Nanobody design against bacterial holo-[acyl-carrier-protein] synthase

This site on bacterial holo-[acyl-carrier-protein] synthase mixes hydrophobic helix surfaces with arginines, a lysine and an acidic strand. A binder has to cover the nonpolar patches without leaving nearby charges buried and unpaired. All structures and binding effects here are computed and would need confirming by experiment.

Target sequence: MIEGIGIDIVEVERFKGAIERRGEGFLKRLFTDREILYARGKRRPEVHLAARFAAKVCVIKAFGSPLRFREVEILNEASGRPVVFAKALDKDFRISISITHDGGLAVAEALIERL

Starting nanobody: QVQLVESGGGSVQAGGSLRLSCAASGNVSIILTMGWFRQAPGKEREGVAALGTVLGDDYYADSVKGRFTVSLDNAKNTVYLQMNSLKPEDTALYYCAAARSSLPWALLKPENVDYWGQGTQVTVSA

Modelled complex:
Amino acid sequence: MIEGIGIDIVEVERFKGAIERRGEGFLKRLFTDREILYARGKRRPEVHLAARFAAKVCVIKAFGSPLRFREVEILNEASGRPVVFAKALDKDFRISISITHDGGLAVAEALIERL
Amino acid sequence: QVQLVESGGGSVQAGGSLRLSCAASGNVSIILTMGWFRQAPGKEREGVAALGTVLGDDYYADSVKGRFTVSLDNAKNTVYLQMNSLKPEDTALYYCAAARSSLPWALLKPENVDYWGQGTQVTVSA
């Protein structure tokens, strides 16, 4: 049974500007160290972080109850496929996400199913 | 559900200032943008100012840029609209608005609003 659906769009330059303005401490409130490490290994880290922010927003919107951004961790399988880790949801729910980016935008969606 | 409660409206002479407040309550974690609309008599409701509740970026209608400032107190889930250099054409019913979208410029269109307040009157006399 579908619990919820979320979609979100983030402008990469808007996201980058907010992080620059607010600083490293704010970045670490949004992302785990693993997420930051993954993005910094990429050619355009700001794109990958903006995409993860959008995906986290989608999960929070789809669930509809309080979750902190760091409580939703977006990592990648060896294939490059994004996967979600959210301890508060892992027993009773299945979370699916999809992410794309182009033209200065990051787009994400999330589907949460009740098991 | 989310509830929005405005305060701070009133009457002021042209050139004056007012500060509007809007407190959000309920399931506020899903609110990613907050802002203000206004509706003057005989006109359509128009977006005034908006900001992202997480990223903190703000956007303004051209008619209020440089005069109005939107801000957020995350601890109180309260958005403010500081209105300076008020003009008679700023007279309107001002509505607090909130949306689940993370795109604050999208909140400048009423069709993108998920939650409305009841409105607070601002009257600016010549």
């Amino acid at each position: 049974m579908i619990e919820g659906i979320g979609i979100d769009i983030v402008e990469v330059e808007r996201f980058k500007g907010a992080i620059e303005r607010r600083g490293e401490g704010f970045l670490k409130r949004l992302f785990t160290d693993r997420e930051i490490l993954y993005a910094r290994g990429k050619r355009r880290p700001e794109v990958h972080l903006a995409a993860r922010f959008a995906a986290k927003v989608c999960v929070i919107k789809a669930f509809g109850s309080p979750l902190r951004f760091r409580e939703v961790e977006i990592l990648n399988e060896a294939s490059g496929r994004p996967v979600v880790f959210a301890k508060a949801l892992d027993k009773d729910f299945r979370i699916s996400i999809s992410i794309t980016h182009d033209g200065g935008l990051a787009v994400a969606e999330a589907l949460i199913e009740r098991l | 559900q989310v509830q929005l409660v405005e305060s701070g409206g009133g009457s002021v002479q042209a050139g004056g200032s007012l500060r509007l407040s809007c407190a959000a309550s309920g399931n506020v974690s899903i609110i990613l943008t907050m802002g203000w609309f206004r509706q003057a008599p005989g006109k359509e409701r128009e977006g005034v100012a908006a900001l992202g509740t997480v990223l903190g970026d703000d956007y303004y209608a051209d008619s209020v840029k440089g005069r109005f400032t939107v801000s957020l107190d995350n601890a109180k889930n309260t958005v403010y609209l500081q209105m300076n250099s008020l003009k008679p054409e700023d007279t309107a019913l001002y509505y607090c608005a909130a949306a689940r979208s993370s795109l604050p410029w999208a909140l400048l269109k009423p069709e993108n609003v998920d939650y409305w307040g009841q409105g607070t009157q601002v009257t600016v006399s010549a």

Numbering is sequential along each chain, with no antibody scheme. Each variant edits the template, the best nanobody so far.

1. Introduced together, L to F at position 55, R to L at 100, S to R at 102 and P to L at 104 give a predicted affinity that is severely compromised. In the template, L55 sits among target F15, A18, F26 and F53, while R100 hydrogen-bonds to target K61 and S102 to target D8. The variant cannot be placed reliably, and no single edit can be blamed.

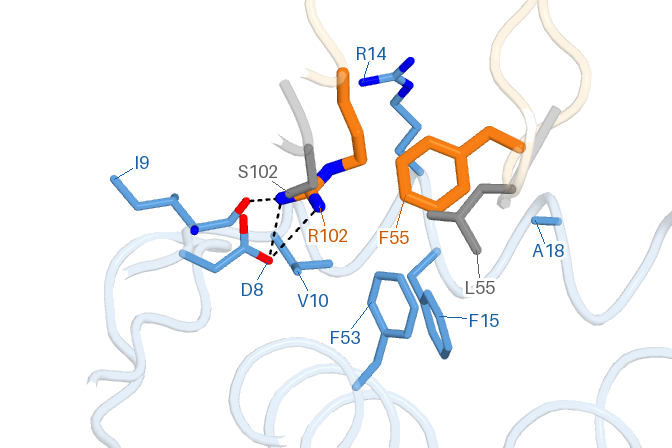
L to F at position 55 and S to R at 102 near target D8, F15 and F53, with old side chains gray, new ones orange and target residues blue. Here and below, any dashes link polar atoms that lie close in one sampled model; the text counts only contacts that most of the models share.

2. The verdict on W to Q at position 105 is essentially unchanged predicted binding, so the template stays. The CDR3 tryptophan rests against target E11 and R14, which glutamine only grazes, suggesting that this packing contributes little.

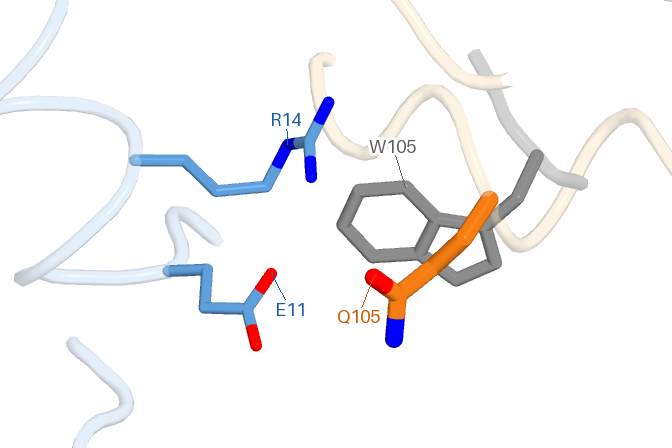
W to Q at position 105, beside target E11 and R14.

3. Following S to K at position 102, the modelled complex is far less stable, with no dependable pose. Binder S102 hydrogen-bonds to target D8, R14 and the I9 backbone, partly through its own backbone. Lysine could in principle pair with D8, but probably cannot fit this close polar network.

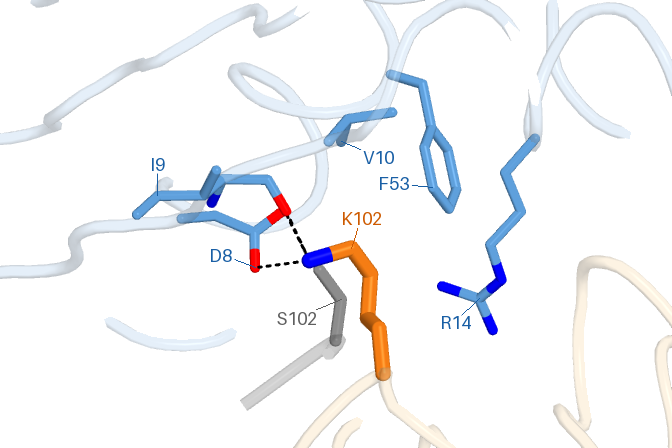
S to K at position 102, beside target D8, I9 and R14.

4. Introduced into CDR2, G to W at position 52 lowers the predicted affinity. Glycine hardly reaches target R14, whereas tryptophan lies against target F15, and binder D57 gains a salt bridge to target R21. These added contacts do not explain the loss; the loop may need glycine's small size or flexibility.

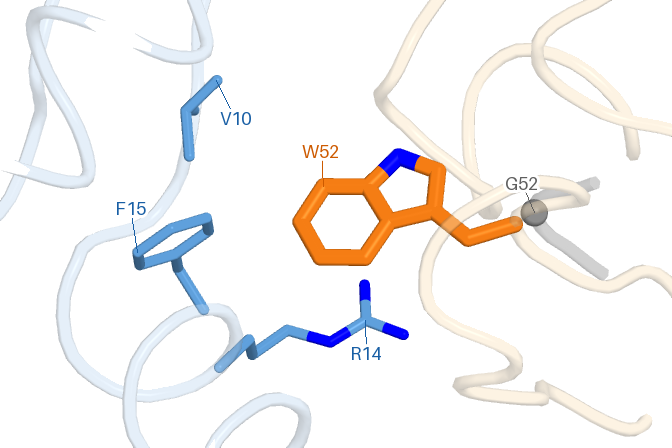
G to W at position 52, near target R14 and F15.

5. The verdict on S to G at position 29 is about the same computed binding, and the edit is not kept. This CDR1 residue gives up target P66 and only brushes I60, while binder R100 gains packing against target K61. The serine contact appears dispensable.

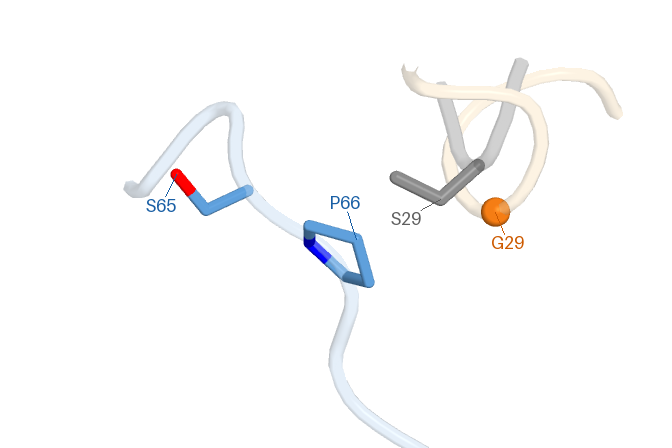
S to G at position 29, beside target S65 and P66.

6. Following G to W at position 56, the complex is predicted to be about equally stable, so glycine stays. Glycine skirts target R21 and R22, whereas tryptophan leans on R22, and binder S29 loses target P66. Covering a flexible arginine may be worth little here.

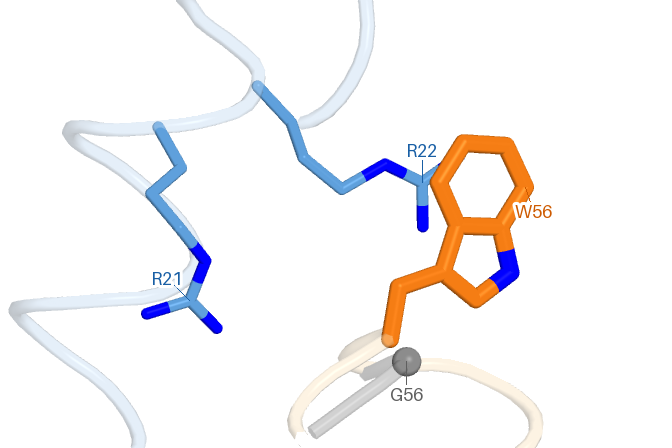
G to W at position 56, beside target R21 and R22.

7. Introduced alone, L to F at position 55 gives a greatly improved predicted affinity, making this the new template. Phenylalanine keeps leucine's contacts with target F15, A18 and F53 and its backbone hydrogen bond to R21, while exchanging F26 for R14. Binder V54 shifts from target F69 to F26, and binder N27 and I30 gain packing on target P66 and V57, respectively. The ring plausibly suits this aromatic pocket, though the surrounding adjustments may also contribute.

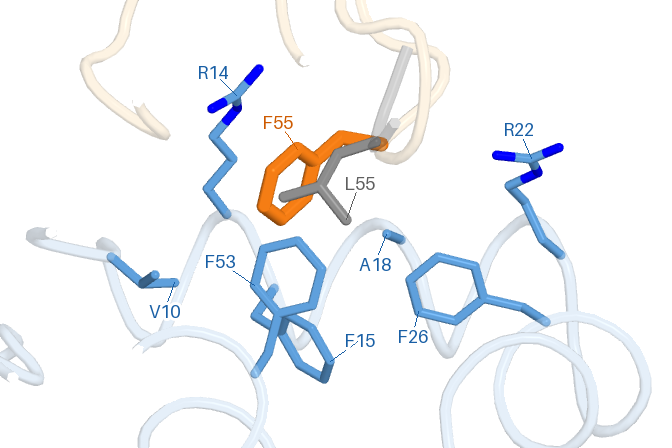
L to F at position 55, among target R14, F15, A18, F26 and F53.

8. The verdict on W to R at position 105 is reduced predicted binding. Tryptophan has no persistent contact in this template, and arginine adds a salt bridge to target E11. However, packing rearranges, with binder I30, S102 and P104 losing target V57, V10 and E11, respectively. Those losses may outweigh the gains, and the template stands.

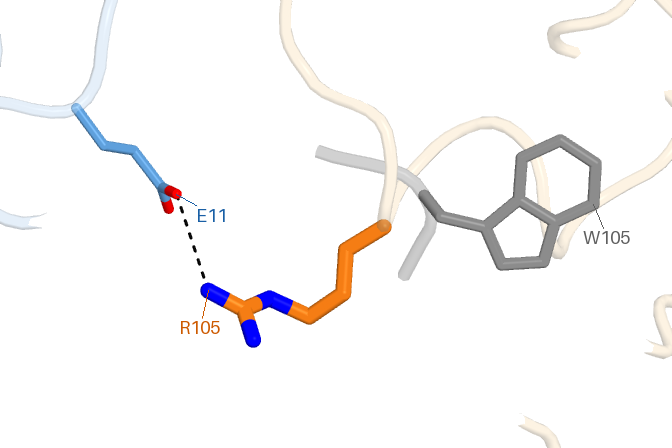
W to R at position 105, beside target E11.

9. Following S to T at position 29, F to H at 55, G to L at 56 and D to S at 57, the modelled complex is much less stable, and its geometry is uncertain. A more polar ring in the hydrophobic pocket and removal of binder D57's salt bridge to target R14 are plausible causes, though neither is isolated.

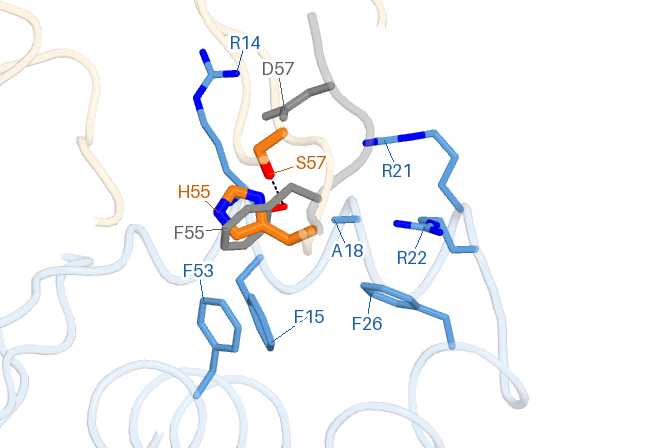
F to H at position 55 and D to S at 57, near target R14, F15 and F53.

10. Introduced together, N to G at position 27, L to W at 32, F to Y at 55 and P to R at 104 sharply reduce the expected affinity. Glycine loses asparagine's hold on the target G64 backbone and P66, and binder I30 leaves target V57 and K61. Tyrosine keeps the pocket contacts, tryptophan adds target F69, and arginine forms a salt bridge with target E11, where proline only packed. The added bulk may disturb the fit, but the edits cannot be separated.

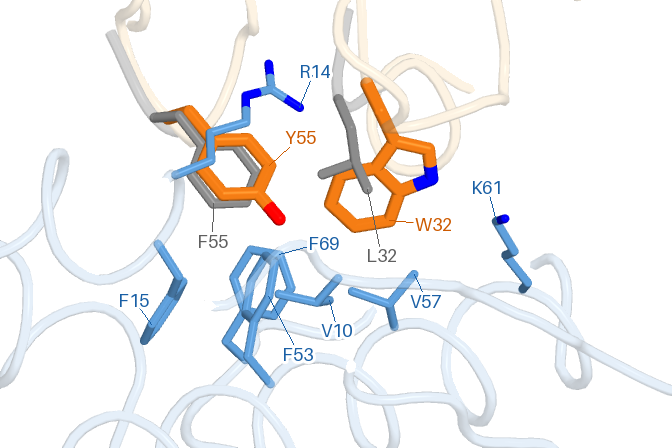
F to Y at position 55 and L to W at 32, near target F15, F53, V57 and F69.

11. The verdict on S to K at position 29, R to F at 100, S to G at 102 and L to H at 103 is far weaker predicted binding. No trustworthy pose emerges. Binder S29 and L103 make only marginal contact in the template, so losing R100's packing on target K61 or S102's side-chain bond to target D8 is a likelier, unproven cause.

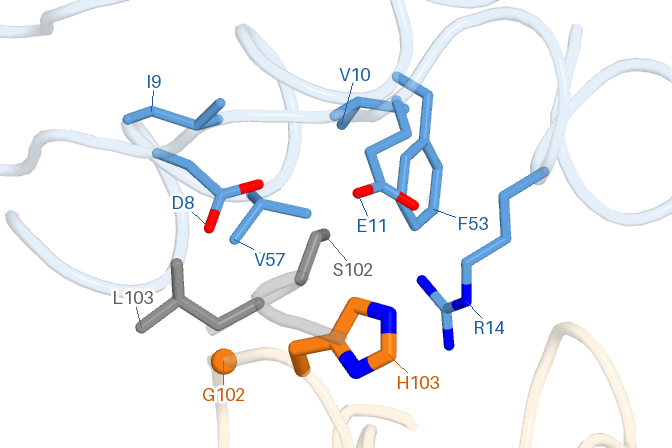
S to G at position 102 and L to H at 103, near target D8, I9 and R14.

12. Following L to F at position 32, F to L at 55, L to N at 103 and W to R at 105, the complex is predicted to be more stable, and all four edits enter the template. Binder F32 extends leucine's contact with target V57 to I60 and F69. L55 trades target R14 for F26, and its backbone bond moves from target R21 to R22. N103 remains peripheral, and R105 pairs with target E11. Fuller hydrophobic coverage may help, but no edit earns sole credit. L55 and R105 each fare worse in earlier single comparisons, so context seems to matter.

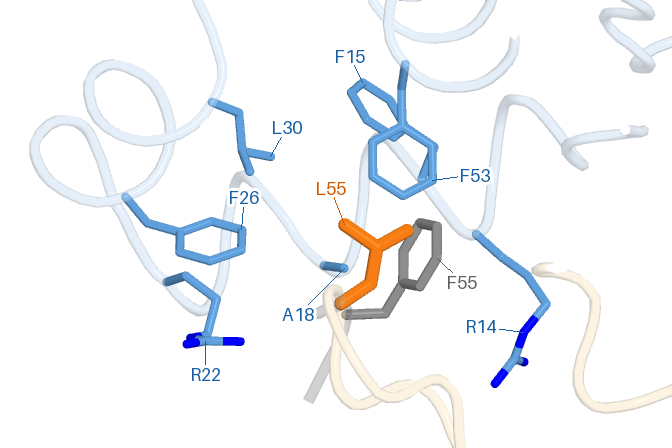
F to L at position 55, among target F15, A18, F26 and F53.

13. Introduced into this template, F to W at position 32 gives a badly compromised predicted affinity. Tryptophan retains target V57, I60 and F69 and adds K61, but binder D57 loses its salt bridge to target R14. The larger ring may push the nanobody out of register.

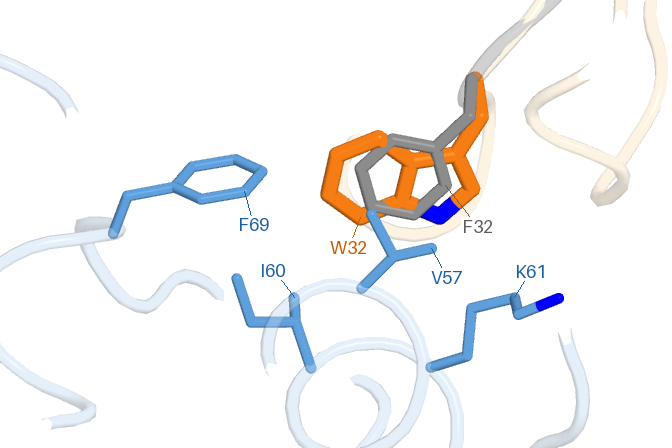
F to W at position 32, among target V57, I60, K61 and F69.

14. The verdict on N to R at position 27 is little change in computed binding, so asparagine remains. Both residues hydrogen-bond to the target G64 backbone, which may explain the tolerance. Binder Y59 loses its bond to target E11 without evident cost.

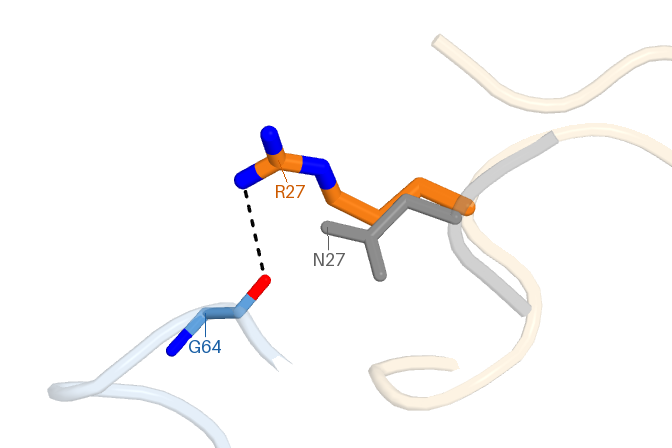
N to R at position 27, beside target G64.

15. Following Y to W at position 59, the modelled complex is about as stable, and the template is retained. Tyrosine hydrogen-bonds to target E11 and R14, while tryptophan makes no lasting contact. Those bonds may offer little advantage over bonds to water.

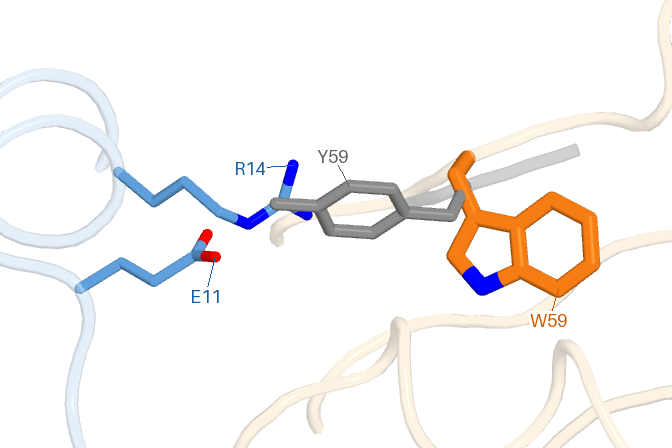
Y to W at position 59, near target E11 and R14.

16. Introduced into CDR3, S to T at position 101 roughly conserves the predicted affinity and is not adopted. Both residues sit at the fringe of target D8 and K61, where an extra methyl group apparently finds little to do.

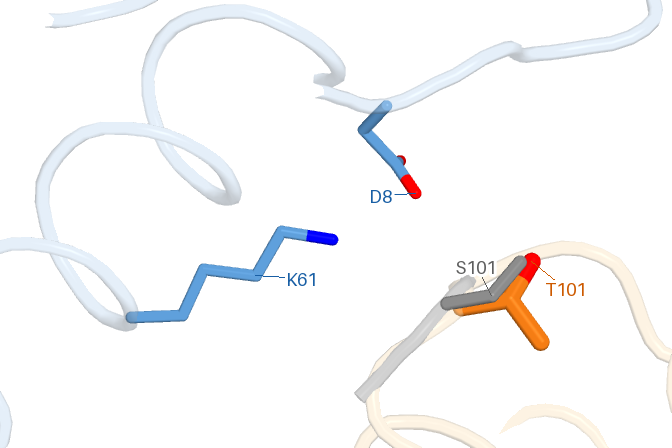
S to T at position 101, near target D8 and K61.

17. The verdict on I to Y at position 30, D to A at 57, Y to W at 59 and R to N at 105 is reduced predicted binding. Binder Y30 keeps target G64 but loses K61, and binder W59 disengages. The salt bridges to target R14 and E11 disappear, although asparagine hydrogen-bonds to both. Poorer charge pairing is one possible explanation.

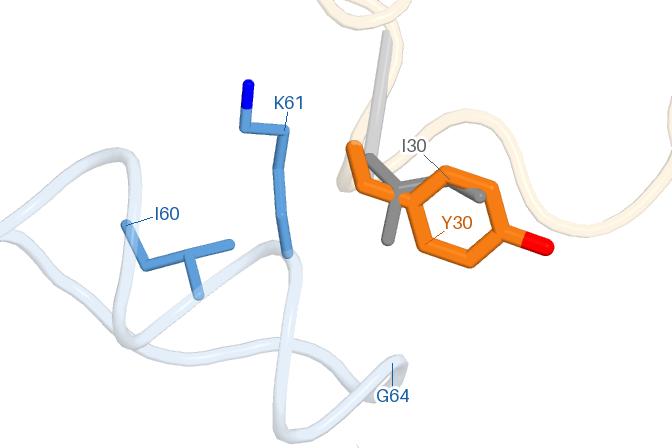
I to Y at position 30, near target I60, K61 and G64.

18. Following P to V at position 104, the complex is predicted to be more stable, and the edit is kept. Proline has no consistent contact, whereas valine rests against target R14. Binder N103 gains a hydrogen bond to target E11 as Y59 loses its own. A compact branched residue without proline's backbone constraint may let CDR3 settle better.

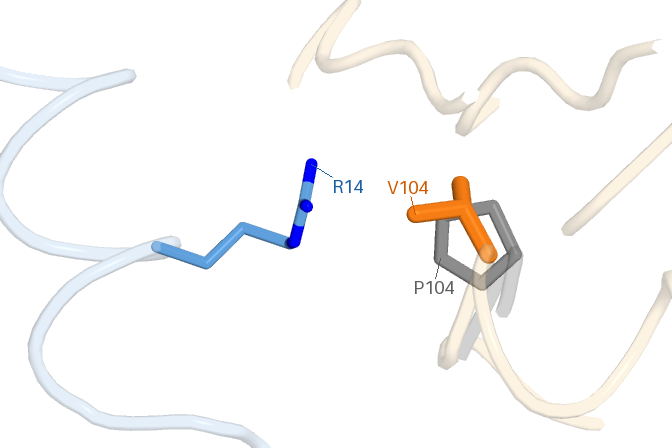
P to V at position 104, beside target R14.

Variant 18 is the best design, with a confidently modelled interface and far better predicted binding than the start. It carries L to F at position 32, L to N at 103, P to V at 104 and W to R at 105.

Final sequence: QVQLVESGGGSVQAGGSLRLSCAASGNVSIIFTMGWFRQAPGKEREGVAALGTVLGDDYYADSVKGRFTVSLDNAKNTVYLQMNSLKPEDTALYYCAAARSSNVRALLKPENVDYWGQGTQVTVSA

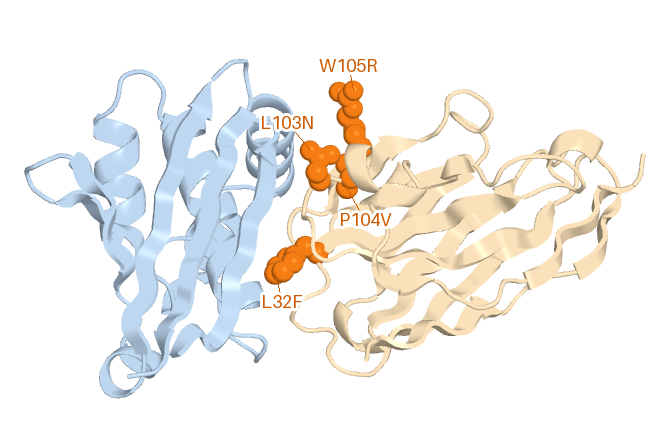
The final complex, with the target pale blue, the binder pale orange and side chains that differ from the start as orange spheres.

The predictions favor hydrophobic anchors of the right size. Binder position 55 takes leucine or phenylalanine against target F15, A18 and F53, supported by binder V54; phenylalanine wins the isolated comparison, although the best design has leucine. At position 32, phenylalanine covers target V57, I60 and F69, while tryptophan is strongly disfavored. Valine is preferred to proline at 104, beside target R14.

Around these anchors, the favored designs keep binder S102 bonded to target D8, binder D57 paired with target R14, and binder R100 against target K61, though only position 102 is tested alone. Arginine at 105 pairs with target E11 but appears in an improvement only alongside other edits. Positions 27, 29, 56, 59 and 101 tolerate the single edits tried, without gain. The predictions argue against tryptophan at 52, long basic side chains at 102, and new contacts that come at the expense of the existing fit.